Fitting a minibinder to the strands of a DUF4387 protein

A protein surface that mixes hydrophobic side chains with charged ones poses a chemical problem: a binder must cover the former without stripping water from the latter and leaving them unpaired. The site studied here, formed mostly by strands of a DUF4387 domain-containing protein from Bacillota, was of this kind.

Target sequence: MRLMDYAEVIRSKNASPFITTLDIFFSDGEKYQTVRDSEAITPQAIAELYKIPLEDVLGIWFVDECLGIKISFLKPVPSDDPTCADLYGAQQSSPLFELNID

Starting minibinder, 93 residues: PEHLLDRVAAGDKKASIEFIRFVLRFAKKHPENYEAYADSIRKEAKRRGISKRVRRKINKVLVSAAVFAPDLDEKEIEEFARFLYHKIILPNN

Backbone model:
């Protein structure tokens, strides 16, 4: 099953001009625990999903208390590489929707 | 007027959201001092005789705020305070 099948809310926001934060919230503890315990959400997985260096993943916080996950990473910066422009205009939360949990 | 924590313990919705809003604003504005601030709230709730059940809920708010508040603007603080009220304070557990 995909992350979007478990999560109640998946959203992105600009924490600063250079940092994207992704928030994931769950409606119940079982769905939250399934995602947390699957180990599908890791710095390596985020780096691959967003096509960024591993060191640009600033943190992943699992907050059992509100059934929430916070992910922060450095935005891809504009460069001569056209693929950076594609990532810049793309869906900031959209890659998370189809992340395989199983 | 009644102390804010006593109103939270009594289940007052407006007071609970106001309490959470203050916690979120402090966590955002003063992150270096937040843990001392949170500890002072835990101690005050215990000193006031607030039940263990409610003190656990207060703690869940304090922990959640530490993680999420730094990246919230003022509108998002309002929305998240209501979210935490419904997720943590309102449930009967």
């Amino acid at each position: 099953m995909r992350l979007m099948d478990y999560a109640e809310v998946i959203r992105s926001k600009n924490a600063s001009p250079f940092i994207t934060t992704l928030d994931i919230f769950f409606s119940d503890g079982e769905k939250y625990q399934t995602v947390r315990d699957s180990e599908a959400i890791t710095p390596q997985a985020i780096a691959e999903l967003y096509k960024i260096p591993l060191e640009d993943v600033l943190g992943i916080w699992f907050v059992d208390e509100c059934l929430g996950i916070k992910i922060s990473f450095l935005k891809p910066v504009p460069s001569d590489d056209p693929t950076c422009a594609d990532l810049y205009g793309a869906q900031q939360s959209s890659p998370l929707f189809e992340l395989n949990i199983d | 007027p009644e102390h804010l924590l006593d109103r939270v313990a009594a289940g007052d919705k407006k007071a609970s959201i106001e309490f959470i809003r203050f916690v979120l604003r402090f966590a955002k504005k003063h992150p270096e001092n937040y843990e001392a601030y949170a500890d002072s709230i835990r101690k005050e709730a215990k000193r006031r005789g607030i039940s263990k059940r409610v003190r656990r809920k207060i703690n869940k708010v304090l922990v959640s705020a530490a993680v999420f508040a730094p990246d919230l603007d003022e509108k998002e603080i309002e929305e998240f305070a209501r979210f935490l009220y419904h997720k943590i304070i309102l449930p009967n557990n």

All the structures and outcomes below were computed, and none was checked by experiment. Each round made one replacement in the baseline, the best design up to that point.

Round 1 tested D71H in the binder's fourth helix, where aspartate touched target A15 and formed a salt bridge with target K70. Predicted affinity was essentially unchanged, so D71 stayed. Histidine kept the A15 contact but lost the bridge, while binder K87 gained a hydrogen bond to the backbone of target S27. The bridge appeared dispensable in this setting.

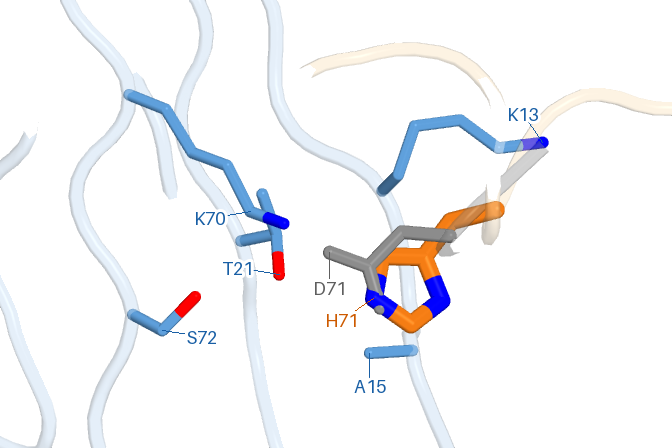
D71H, with the old side chain in gray, the new one in orange, and target residues including K13, A15 and K70 in blue. The close-ups each come from a single predicted structure, whose polar contacts are dashed; some don't hold up in repeat predictions, and the text doesn't count them.

In round 2, F68I replaced a ring on the same helix that lay against target D23, F25, V63, C66, G68, I69 and K70. Predicted affinity decreased sharply. The variant could not be placed reliably on the target, perhaps because a smaller, branched side chain could not cover the same broad patch.

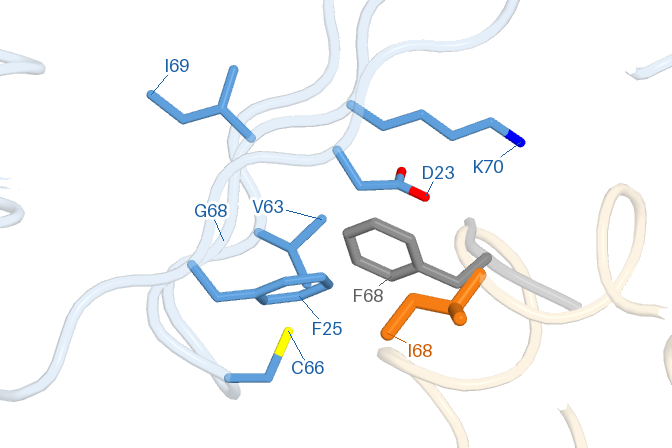
F68I among target residues including D23, F25, V63 and K70.

Round 3 introduced S64D, also in the fourth helix, where serine rested on target C66. This was predicted to diminish binding greatly. No dependable binding arrangement emerged; a carboxylate may have been costly to bury beside the acidic target residue E65.

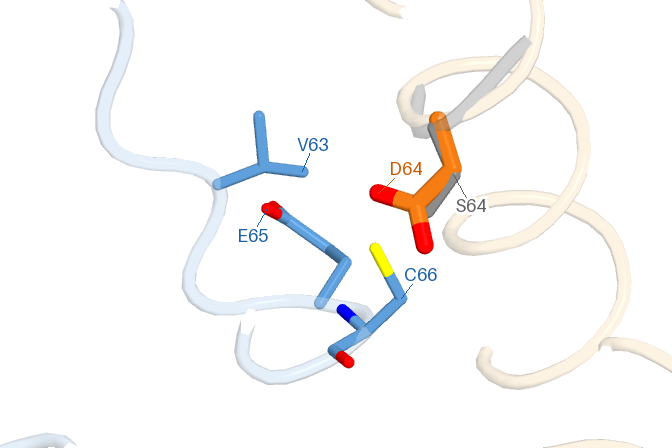
S64D laid onto the earlier design's pose, beside target V63, E65 and C66.

Round 4 moved to the fifth helix with E78D, shortening a glutamate that had no persistent contact with the target. Predicted affinity increased, and D78 entered the baseline. Aspartate made no lasting contact either, so the interface offered no explanation for the gain.

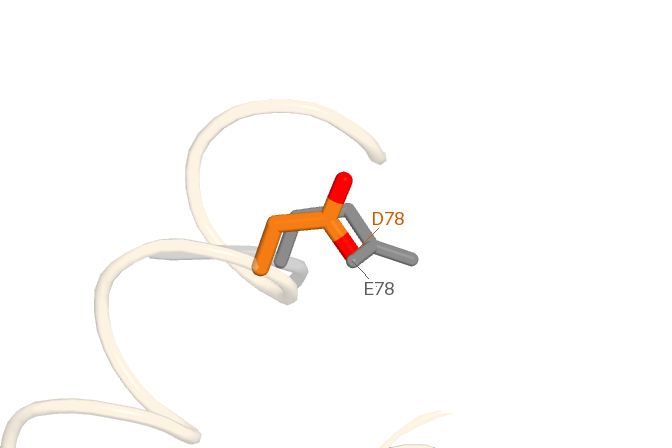
E78D, with no target residue near enough to be drawn.

Round 5 placed L72Y in a binder loop, where leucine only grazed target K13. The replacement was predicted to boost binding and was carried forward. Tyrosine lay against K13 and formed hydrogen bonds with target R11 and D23. Its longer reach and its hydroxyl, which can both donate and accept hydrogen bonds, probably suited this pair of opposite charges.

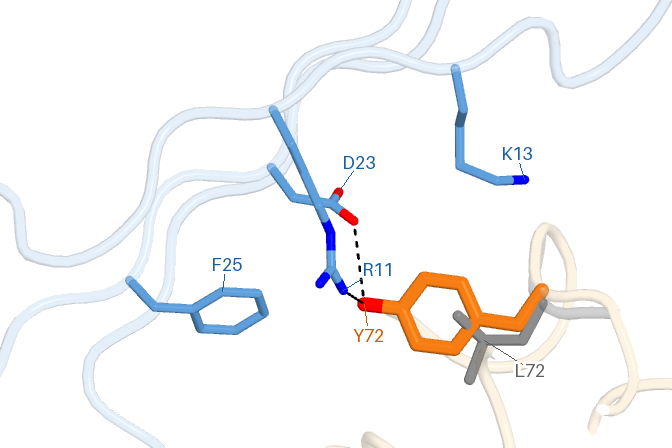
L72Y near target R11, K13, D23 and F25.

In round 6, K60V exchanged a fourth-helix lysine that leaned on target E65. A large decrease in predicted affinity followed. Valine touched target E65 and C66, but binder V63 lost its own contact with E65. A long, positive side chain may have complemented that acidic loop better than a short hydrophobic one.

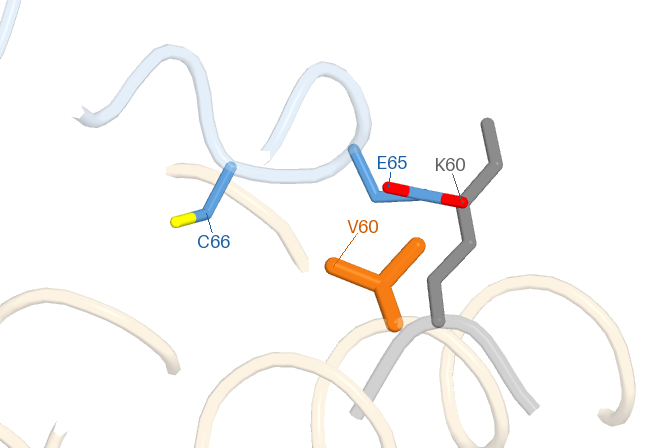
K60V beside target E65 and C66.

Round 7 returned to the binder serine against target C66 with S64Q. Predicted affinity fell steeply, and the complex could not be modelled with confidence. Glutamine is neutral, so charge alone could not explain both this result and that of S64D. The position may have had little room for a larger polar group.

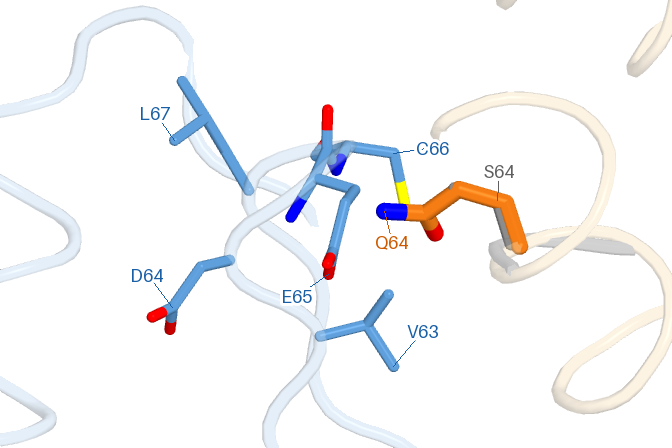
S64Q laid onto the earlier design's pose, alongside target V63 through L67.

Round 8 tried S64T at the same contact with target C66. Predicted binding held level, and the baseline kept serine. Threonine preserved the contact, suggesting that an extra methyl group fitted but added little.

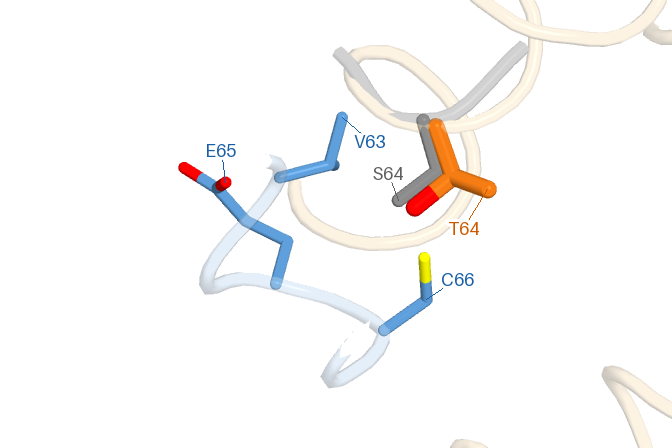
S64T with target V63, E65 and C66.

Round 9 reversed a charge with D71K. In the current baseline, aspartate touched target A15, paired with target K70 and made a backbone hydrogen bond with target K13. The reversal was predicted to diminish binding severely. Lysine kept the backbone bond and lay against K13 and A15, but the salt bridge vanished. Binder V67 and Y72 lost contact with target W61 and K13, respectively, and the hydrogen bond from binder K87 shifted from the backbone of target F26 to that of S27. Repulsion from the two target lysines plausibly unsettled the interface.

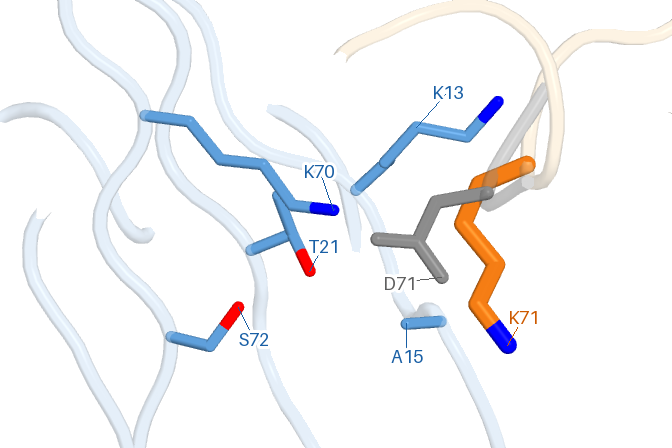
D71K near target residues including K13, A15 and K70.

In round 10, S64P put proline in place of the serine touching target C66. There was no appreciable change in predicted affinity, and serine remained. Proline reached target V63 and E65 as well as C66. Its tolerance suggested that compactness mattered more here than a hydroxyl.

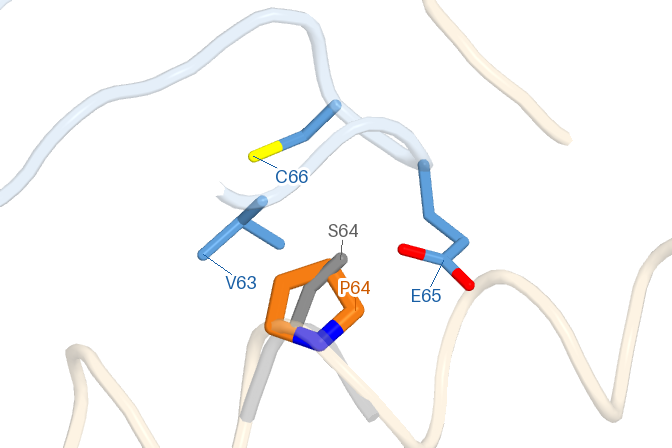
S64P with target V63, E65 and C66.

Round 11 examined K87R in the fifth helix, where lysine touched target C66 and donated a hydrogen bond to the backbone of target F26. Predicted affinity increased, and R87 joined D78 and Y72 in the baseline. Arginine retained both interactions and added a salt bridge with target E8, a hydrogen bond to the C66 backbone and contact with target L67. Its broad guanidinium group probably served several acceptors at once more readily than lysine's amine.

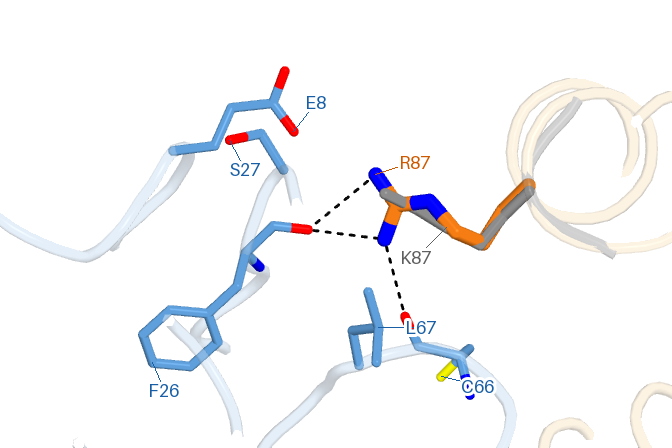
K87R among target E8, F26, S27, C66 and L67.

Round 12 applied D71T to the aspartate that engaged target K13, A15 and K70. It was predicted to diminish binding and was set aside. Threonine kept the K13 and A15 interactions but offered K70 a hydrogen bond in place of the salt bridge. Since histidine had been tolerated, albeit in an earlier baseline, lost charge seemed an incomplete explanation; threonine's branched shape may also have counted.

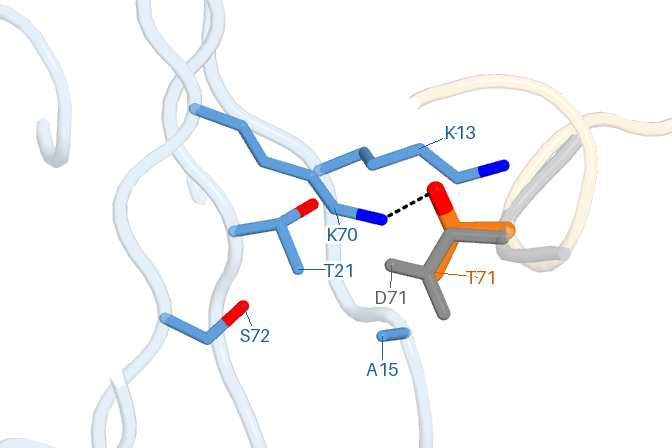
D71T near target residues including K13, A15 and K70.

In round 13, F83W enlarged a fifth-helix ring that rested on target F25. Predicted affinity stayed about the same, and F83 was retained. Tryptophan additionally touched target E8 and F26, while binder E79 paired with target R11 and binder I88 met target C66. Binder R87 gained contact with target S27 but gave up its salt bridge and both hydrogen bonds to the target backbone. Gains and losses apparently cancelled.

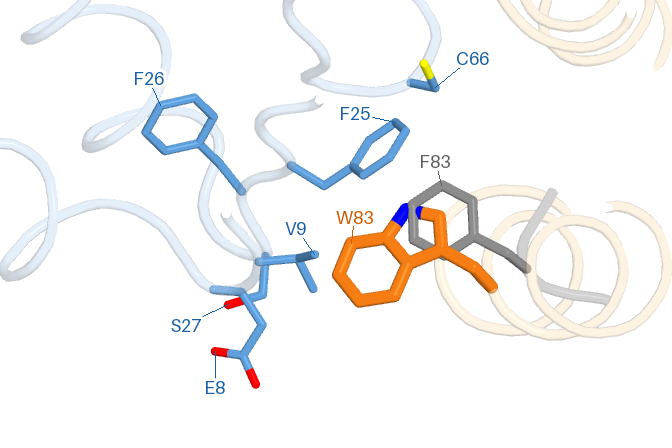
F83W with target residues including E8, F25 and F26.

Round 14 made V67Q in the fourth helix, where valine nestled against target W61, V63 and K70 and formed a backbone hydrogen bond with K70. Predicted affinity decreased greatly. Glutamine kept all the same partners, so the contacts alone did not explain the loss. Burying a polar amide against a largely hydrophobic surface was one possible cost.

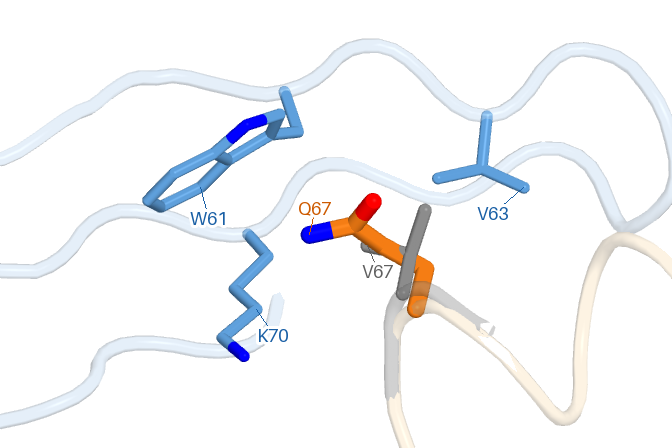
V67Q against target W61, V63 and K70.

Round 15 tested F68H, changing the phenylalanine spread over the patch around target F25, V63 and K70. The replacement was predicted to diminish binding drastically. Histidine touched only target F25 and V63. Taken with F68I, this suggested that the patch needed size and hydrophobicity together.

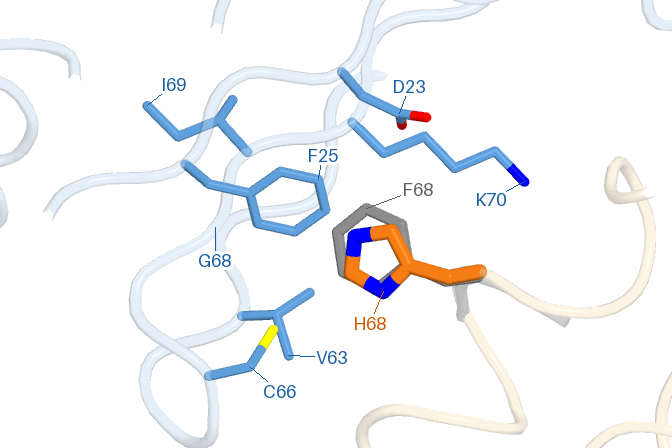
F68H among target residues including D23, F25, V63 and K70.

In round 16, E76L replaced a fifth-helix glutamate that lay along target K13 and formed a salt bridge with it. Predicted binding was little altered, leaving the baseline in place. Leucine still touched K13, without the bridge, and binder R87 lost contact with target L67. Hydrophobic contact with the lysine's carbon chain may have compensated.

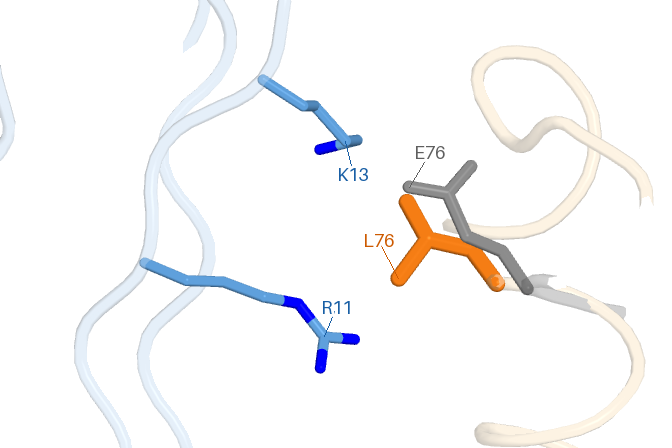
E76L beside target R11 and K13.

The best design carried E78D/L72Y/K87R. Its interface was modelled with confidence, and its predicted affinity was far greater than that of the starting design.

Final sequence: PEHLLDRVAAGDKKASIEFIRFVLRFAKKHPENYEAYADSIRKEAKRRGISKRVRRKINKVLVSAAVFAPDYDEKEIDEFARFLYHRIILPNN

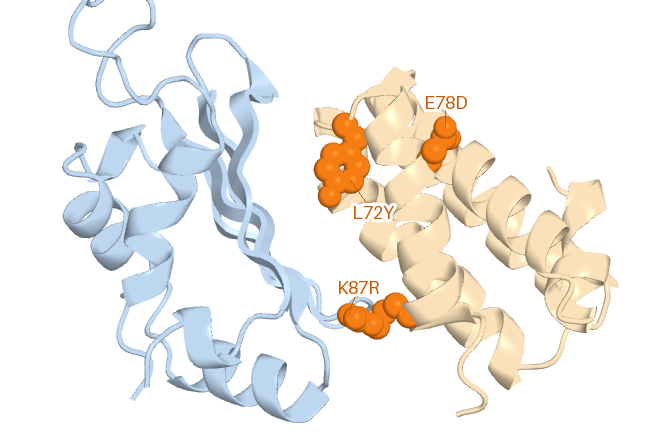
The final complex, with the target in pale blue, the binder in pale orange and the side chains of E78D/L72Y/K87R as orange spheres.

Against this target, the predictions favored a hydrophobic center with well-matched polar groups around it. Binder F68 supplied a large nonpolar ring, V67 covered target W61 and V63, and F80 and F83 lay on target F25. At the edges, the preferred binder residues were a tyrosine at position 72 to reach target R11 and D23, and an arginine at 87 to engage target E8 and the nearby backbone. Aspartate was favored at binder position 78 for reasons the contacts did not reveal.

The predictions also favored keeping binder K60 beside target E65, a compact, uncharged residue at binder position 64, and aspartate or possibly histidine at 71. They argued against lysine or threonine at 71, larger polar groups at 64 or 67, and smaller side chains at 68. Extra bulk at binder position 83 brought no predicted benefit when it came at the expense of the polar contacts of R87.